Designing a minibinder against a Bacteroidota J domain-containing protein

The target was a J domain-containing protein from a Bacteroidota bacterium, possibly one domain of a longer chain.

Target sequence: MNYFELFELPLQFEVDAKKIRPKFLELSRRFHPDFHSQENEVNQQKVMEQSALINKGWQVFQEPLATLHYVLQLLGKIKEQENPVLSADFLMEMMELNERLTEGDQDQQLQLKEEINRYEKELYEGIKSILKNPPTVATDTDLEKIKEYYYQQKYLNRIQERIQLNLS

Starting binder, 74 residues: QLSKREIFRIAREVIFMLARDDGDDDDDDDDDGSISSETIEGMIDFLRSLMDEVDDDFLADMLSLIINALKRRQ

A model of the two together, with the target as the first chain:
Amino acid sequence: MNYFELFELPLQFEVDAKKIRPKFLELSRRFHPDFHSQENEVNQQKVMEQSALINKGWQVFQEPLATLHYVLQLLGKIKEQENPVLSADFLMEMMELNERLTEGDQDQQLQLKEEINRYEKELYEGIKSILKNPPTVATDTDLEKIKEYYYQQKYLNRIQERIQLNLS
Amino acid sequence: QLSKREIFRIAREVIFMLARDDGDDDDDDDDDGSISSETIEGMIDFLRSLMDEVDDDFLADMLSLIINALKRRQ
């Protein structure tokens, strides 16, 4: 049983965590160990396993990239230990950001943050229409574009985390 | 032992070579106009050795991505 089935959601690239939060709370109450303590050991173990799956699914659905990765895994399009291949143009852009990140003062860190925010919006606008379609109708070409977007955004998230540390 | 600045310079040169080789398709109708597999393999081995020395996670990730792009050329 995958997380979409568990939460009674259609398979989709993007999940609005705020809209599914009531379902998470309903499932959490249904499989809360405190309400099953009078059951036999087999049933208590099943409840604990379901509770763990609910929490793991909720963690995934709160993070857009984790959700995207999970859908790509369900479709057999991404491996956990895969070596991503990204374009030379993207690598050149990231190289320039890395140099500025390493040598920039606080004002440069703030400028980088805004520049990366704009770049992330542009990347998303380029993939947005494909992400709105059901994954079941996505072509192999669409899935390769989504996979490239996943790795691009994952790298940018790490840069954003470093900027936040530098600013703190 | 190479400094971070020297590693950035090397990485930029390799990325620049990759960008030119991807987009330059002028009158090349043979396989001899491309960078040799031995040269690519040498670049990969060298970048791997740099990854072992660098303690900056972002630089290490960048070197890994460049290696992946080089492997596609083999």
């Amino acid at each position: 049983m995958n997380y979409f089935e568990l939460f009674e959601l259609p398979l989709q690239f993007e999940v609005d965590a705020k809209k599914i939060r009531p379902k998470f709370l309903e499932l959490s109450r249904r499989f809360h160990p405190d309400f099953h303590s009078q059951e036999n050991e087999v049933n208590q173990q099943k409840v604990m396993e379901q509770s763990a799956l609910i929490n793991k699914g909720w963690q995934v659905f709160q993070e857009p990239l984790a959700t995207l990765h999970y859908v790509l895994q369900l479709l057999g399009k991404i491996k956990e230990q895969e070596n991503p291949v990204l374009s030379a143009d993207f690598l050149m852009e990231m190289m320039e950001l890395n140099e500025r990140l390493t040598e920039g003062d606080q004002d440069q860190q703030l400028q980088l943050k805004e520049e990366i925010n704009r770049y992330e919006k542009e990347l998303y606008e380029g993939i947005k229409s494909i992400l709105k379609n059901p994954p079941t109708v996505a072509t192999d070409t669409d899935l390769e574009k989504i996979k490239e977007y996943y790795y691009q955004q994952k790298y940018l998230n790490r840069i954003q985390e470093r900027i936040q540390l530098n600013l703190s | 032992q190479l400094s971070k600045r020297e590693i950035f310079r090397i990485a930029r040169e390799v990325i620049f070579m990759l960008a030119r080789d991807d987009g330059d398709d002028d009158d090349d109708d043979d396989d001899d106009g491309s960078i040799s597999s031995e040269t690519i393999e040498g670049m990969i081995d060298f970048l791997r050795s740099l990854m072992d020395e660098v303690d900056d996670d972002f630089l290490a990730d960048m070197l890994s991505l460049i290696i992946n792009a080089l492997k596609r050329r083999q």

The target's site comprised a loop from Asn83 to Leu86, a helical stretch from Ala88 to Glu103, and a helical face bearing Tyr155, Arg158, Ile159 and Arg162. The binder met it mainly with its first and third helices. All structures and outcomes here were computed, and none was measured.

The first trial made Leu65Ile in the binder's third helix, and predicted affinity decreased. Leucine had packed against the target's Pro84, Leu86, Leu91 and Tyr155, whereas isoleucine missed Leu86. Branching nearer the backbone probably shortened its reach into this hydrophobic patch.

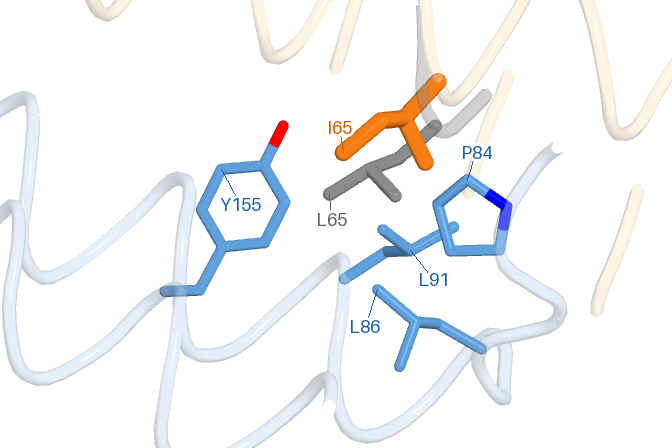
Leu65Ile beside the target's Pro84, Leu86, Leu91 and Tyr155, with the old side chain gray, the new one orange and target residues blue. Only one of the repeated predictions is pictured each time, with dashes for its possible hydrogen bonds; the text counts only contacts that most of the models share.

Asp56Asn, in the loop before that helix, left predicted affinity about the same. The salt bridge to the target's Arg162 disappeared, and asparagine only grazed Thr102, suggesting that this charge pair contributed little.

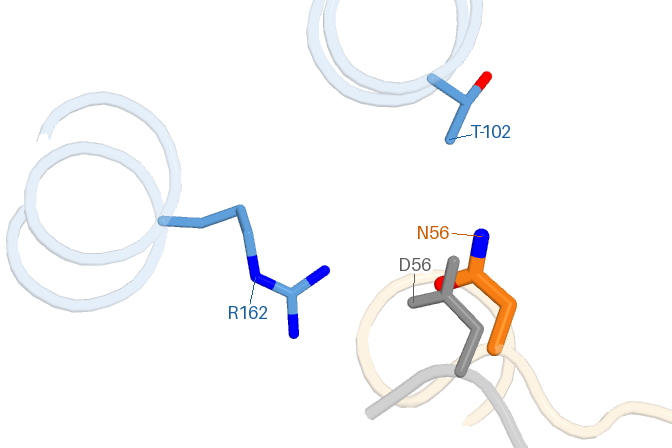
Asp56Asn with the target's Thr102 and Arg162.

With Asp61Met in the third helix, expected binding was essentially unchanged. A salt bridge to the target's Arg158 gave way to packing against Arg158 and Tyr155, apparently an even trade.

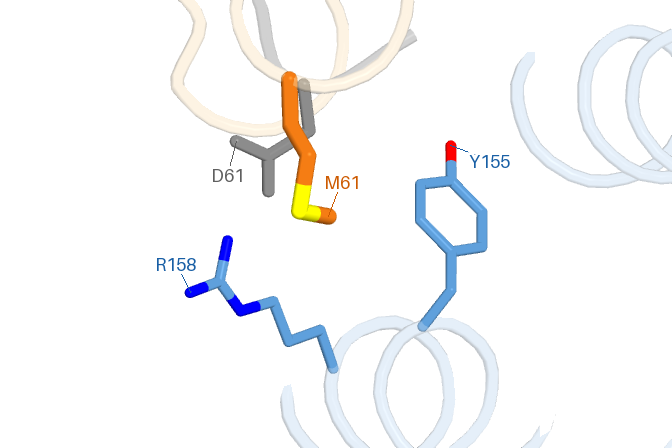
Asp61Met with the target's Tyr155 and Arg158.

Arg12Asn, in the first helix, was expected to give a weaker binder. Arginine had lain against the target's Met92 and formed a salt bridge with Glu99. Short, neutral asparagine would struggle to do both, though the variant could not be placed reliably on the target.

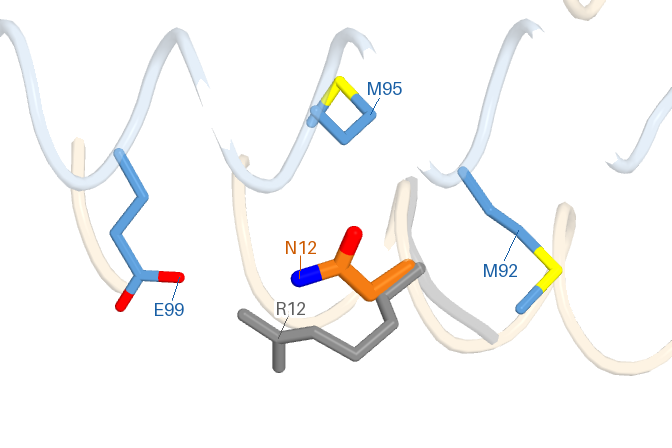
Arg12Asn with the target's Met92, Met95 and Glu99.

Arg12Leu also decreased predicted affinity, and again the binding arrangement was uncertain. Since neither a polar nor a hydrophobic replacement served, the position probably needed arginine's length and positive charge.

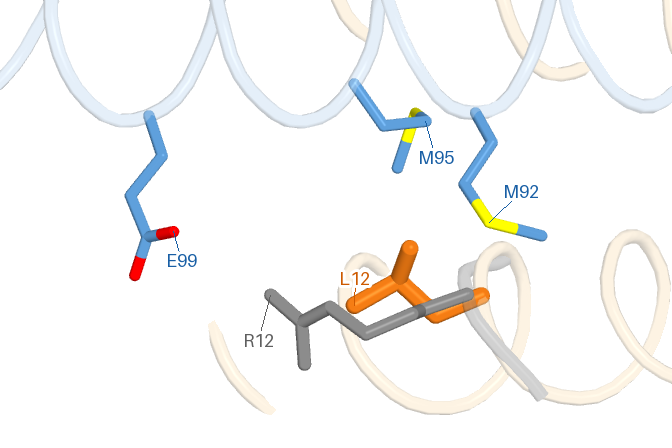
Arg12Leu with the target's Met92, Met95 and Glu99.

Asp57Pro, at the start of the third helix, increased predicted affinity greatly and was carried forward. Both residues only brushed the target's Arg158, so the contacts did not explain the gain. Proline often suits a helix's first turn and may have steadied the backbone there.

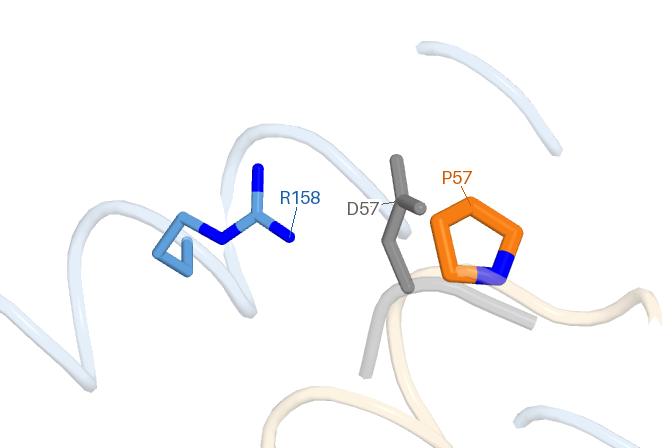
Asp57Pro with the target's Arg158.

The next trial combined Lys4Arg in the first helix with Asn68Glu in the third, and predicted affinity fell sharply below that of the best design so far. Arg4 packed against the target's Thr102, while the binder's Phe8 lost that contact and Asp56 lost its salt bridge. Glu68 hydrogen-bonded to the target's Asn83 but gave up asparagine's bond to the Pro84 backbone. Glutamate cannot donate to a backbone carbonyl, which may have mattered, although neither substitution was tested alone.

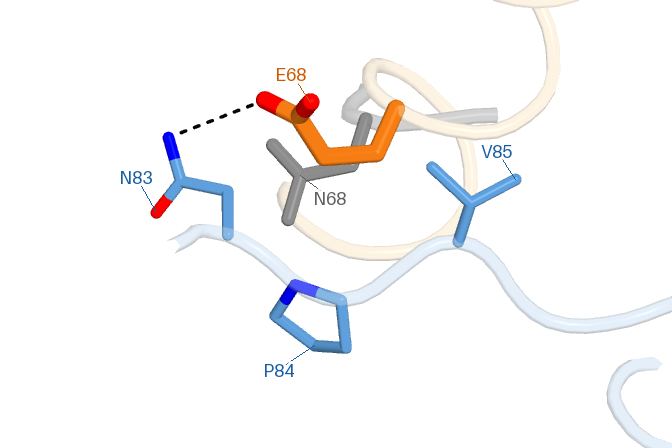
Asn68Glu with the target's Asn83, Pro84 and Val85.

Phe8Tyr together with Leu65Glu produced a design expected to bind more weakly. Tyrosine kept the ring's packing against the target's Met95, Asn98, Glu99 and Thr102, adding hydrogen bonds to Thr102 and the Asn98 backbone. Glu65 lost the target's Leu91 and put a charge beside Leu86 and Tyr155. Charge in that hydrophobic patch was a plausible cost, but the pairing obscured each substitution's effect.

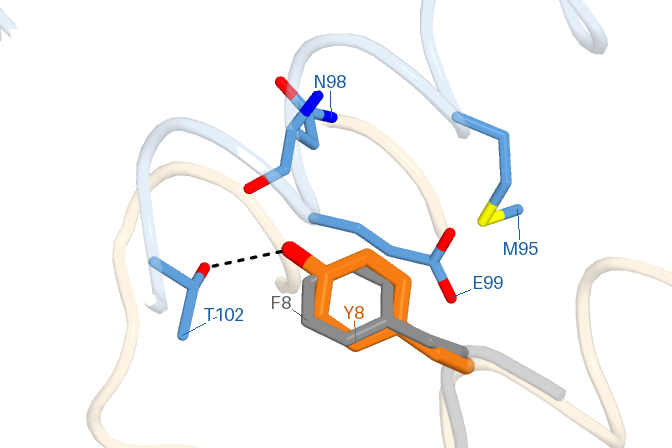
Phe8Tyr with the target's Met95, Asn98, Glu99 and Thr102.

Arg5Gln and Ile15Phe, both in the first helix, brought a large decrease in predicted affinity. Arg5 had only skimmed the target's Glu103, whereas Ile15 had nestled among Ala88, Leu91, Met92 and Met95. A phenyl ring may have been too bulky there, but no dependable complex emerged, and Arg5Gln could have contributed.

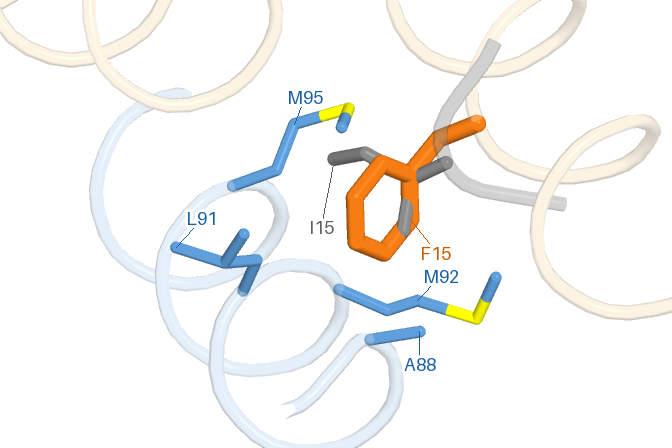
Ile15Phe with the target's Ala88, Leu91, Met92 and Met95.

Predicted affinity decreased with Phe8Leu. Leucine still touched the target's Met95, Glu99 and Thr102 but no longer Asn98, and the binder's Arg12 lost its packing on Met92. The broader aromatic ring seemed to cover this helical surface better.

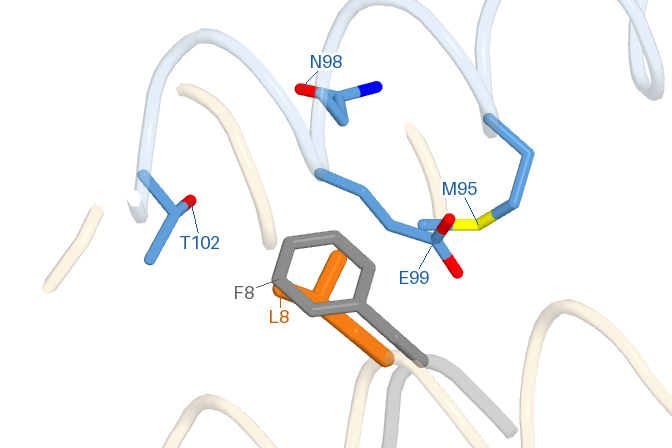
Phe8Leu with the target's Met95, Asn98, Glu99 and Thr102.

Leu65Val was expected to be a weaker binder than the best design so far. Valine retained the target's Tyr155 but fell short of Leu86 and Leu91. Like the isoleucine and glutamate variants, it made less contact with those target leucines, suggesting that both reach and hydrophobicity mattered.

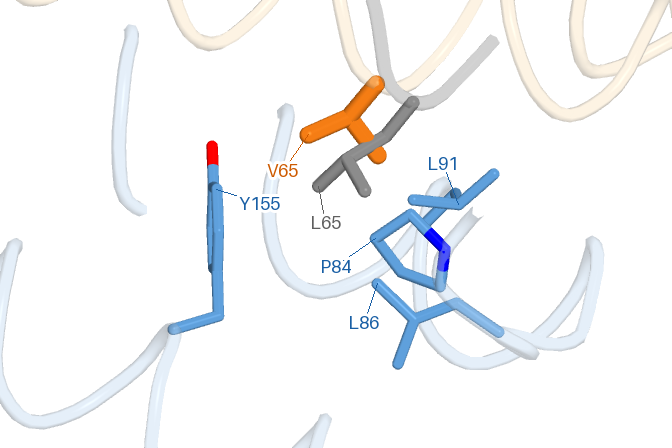
Leu65Val with the target's Pro84, Leu86, Leu91 and Tyr155.

Pairing Arg5Phe with Met62Ile, in the third helix, lowered predicted affinity. Phe5 found no lasting partner, while Ile62 kept methionine's contacts with the target's Met94, Met95 and Tyr155. Elsewhere, the binder's Phe8 lost touch with Thr102, and Lys4 came near the like-charged Arg162. The decrease could not be assigned to either substitution.

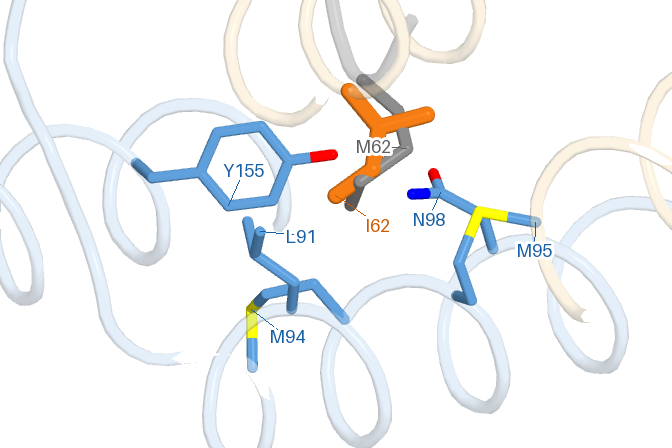
Met62Ile with the target's Leu91, Met94, Met95, Asn98 and Tyr155.

Phe16Glu in the first helix, combined with Met62Leu, increased predicted affinity, and both were kept. Glu16 lay against the target's Met92 as phenylalanine had, and Leu62 held Met94 and Met95 while losing Tyr155. These contacts offered no clear explanation. Leucine favors helices more than isoleucine does, and glutamate may have suited the interface's edge, but neither could be credited separately.

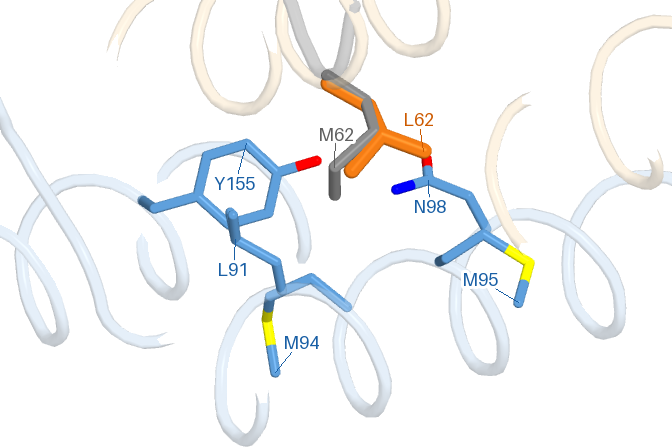
Met62Leu with the target's Leu91, Met94, Met95, Asn98 and Tyr155.

Arg48Gln, in the second helix, made no appreciable difference to predicted affinity. Neither side chain engaged the target consistently, as befitted a position away from the interface.

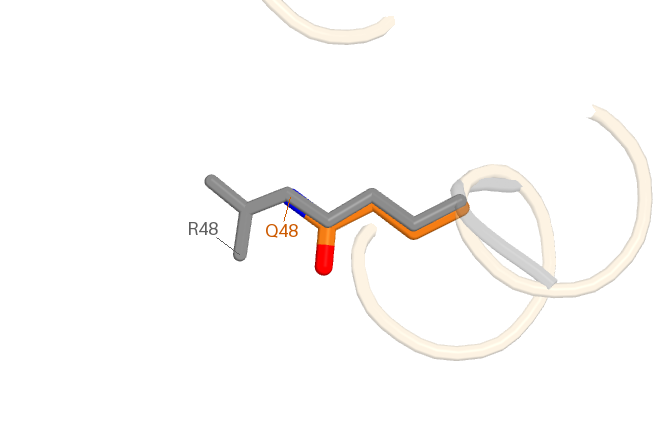
Arg48Gln, with no target residue close enough to be drawn.

Phe58Ala, in the third helix, was expected to give a stronger binder and was carried forward. The ring had rested on the target's Arg158 and Arg162. Without it, the backbone at Ala58 hydrogen-bonded to the target's Tyr155, while the binder's Pro57 packed against Arg158 and Asp61 against Tyr155. Removing bulk may have let the helix settle closer, even though Lys4 again approached the target's Arg162.

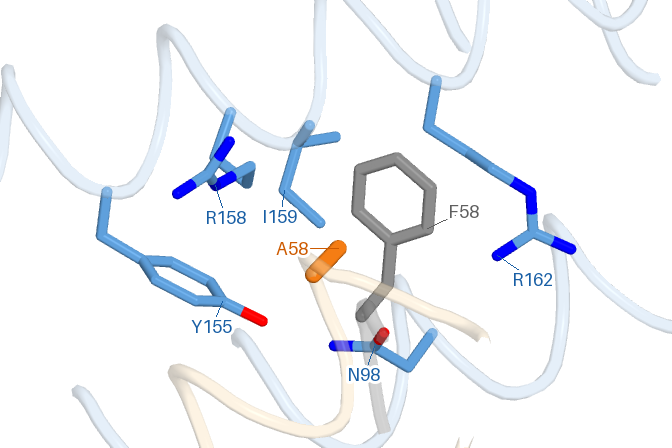
Phe58Ala with the target's Asn98, Tyr155, Arg158, Ile159 and Arg162.

After Lys4Glu, predicted affinity stayed about level. The substitution removed the positive charge near the target's Arg162, and glutamate made only glancing contact with Thr102. The apparent repulsion had probably cost little.

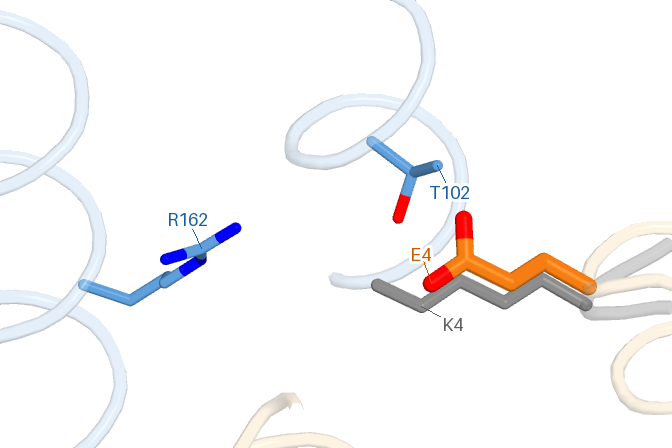
Lys4Glu with the target's Thr102 and Arg162.

Ala19Ile in the first helix and Leu59Ile in the third together left expected binding much as it was. Ile19 packed against the target's Ala88 and Met92, where alanine had scarcely reached Ala88. Position 59 remained marginal, near the target's Asn98. The added packing brought no evident net benefit.

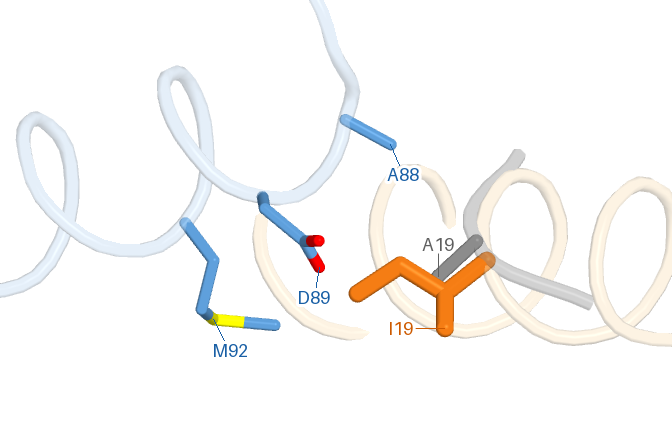
Ala19Ile with the target's Ala88, Asp89 and Met92.

The best design overall carried Phe16Glu, Asp57Pro, Phe58Ala and Met62Leu. It was expected to be a far stronger binder than the starting design, and its interface was modelled with confidence.

Final sequence: QLSKREIFRIAREVIEMLARDDGDDDDDDDDDGSISSETIEGMIDFLRSLMDEVDDPALADLLSLIINALKRRQ

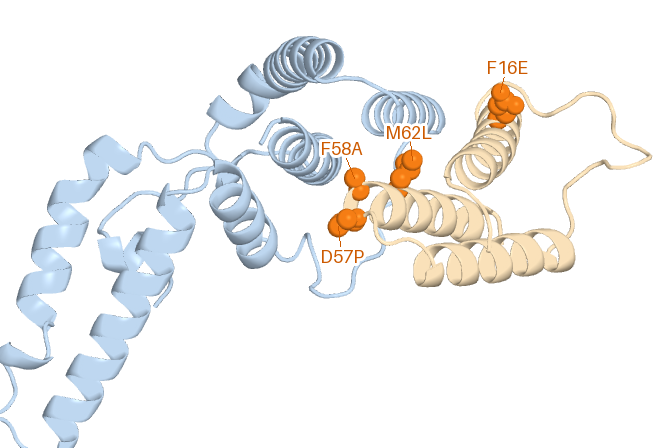
The final complex, with the target pale blue, the binder pale orange and the side chains that differ from the start as orange spheres.

The predictions favored a binder that covered the target's hydrophobic surface with well-fitting side chains. On the first helix, that meant an aromatic ring at position 8 over Met95 and Asn98, arginine at 12 reaching Met92 and Glu99, and probably isoleucine at 15 against Leu91 and Met95. On the third, it meant proline at 57, a small residue at 58 beside Tyr155, and leucine at 65 spanning Leu86, Leu91 and Tyr155. Leu62 and Glu16 were supported only as a pair, and Asn68's bond to the target's Pro84 backbone seemed worth preserving.

The computed results argued against replacing the binder's Arg12 with a shorter neutral residue, shrinking Phe8, or putting isoleucine or valine at 65. More tentatively, they discouraged a bulky ring at 15 and a negative charge at 65 or 68. The binder's Asp56 and Asp61 could each give up its salt bridge, and Lys4 or Arg48 its positive charge, with little predicted effect.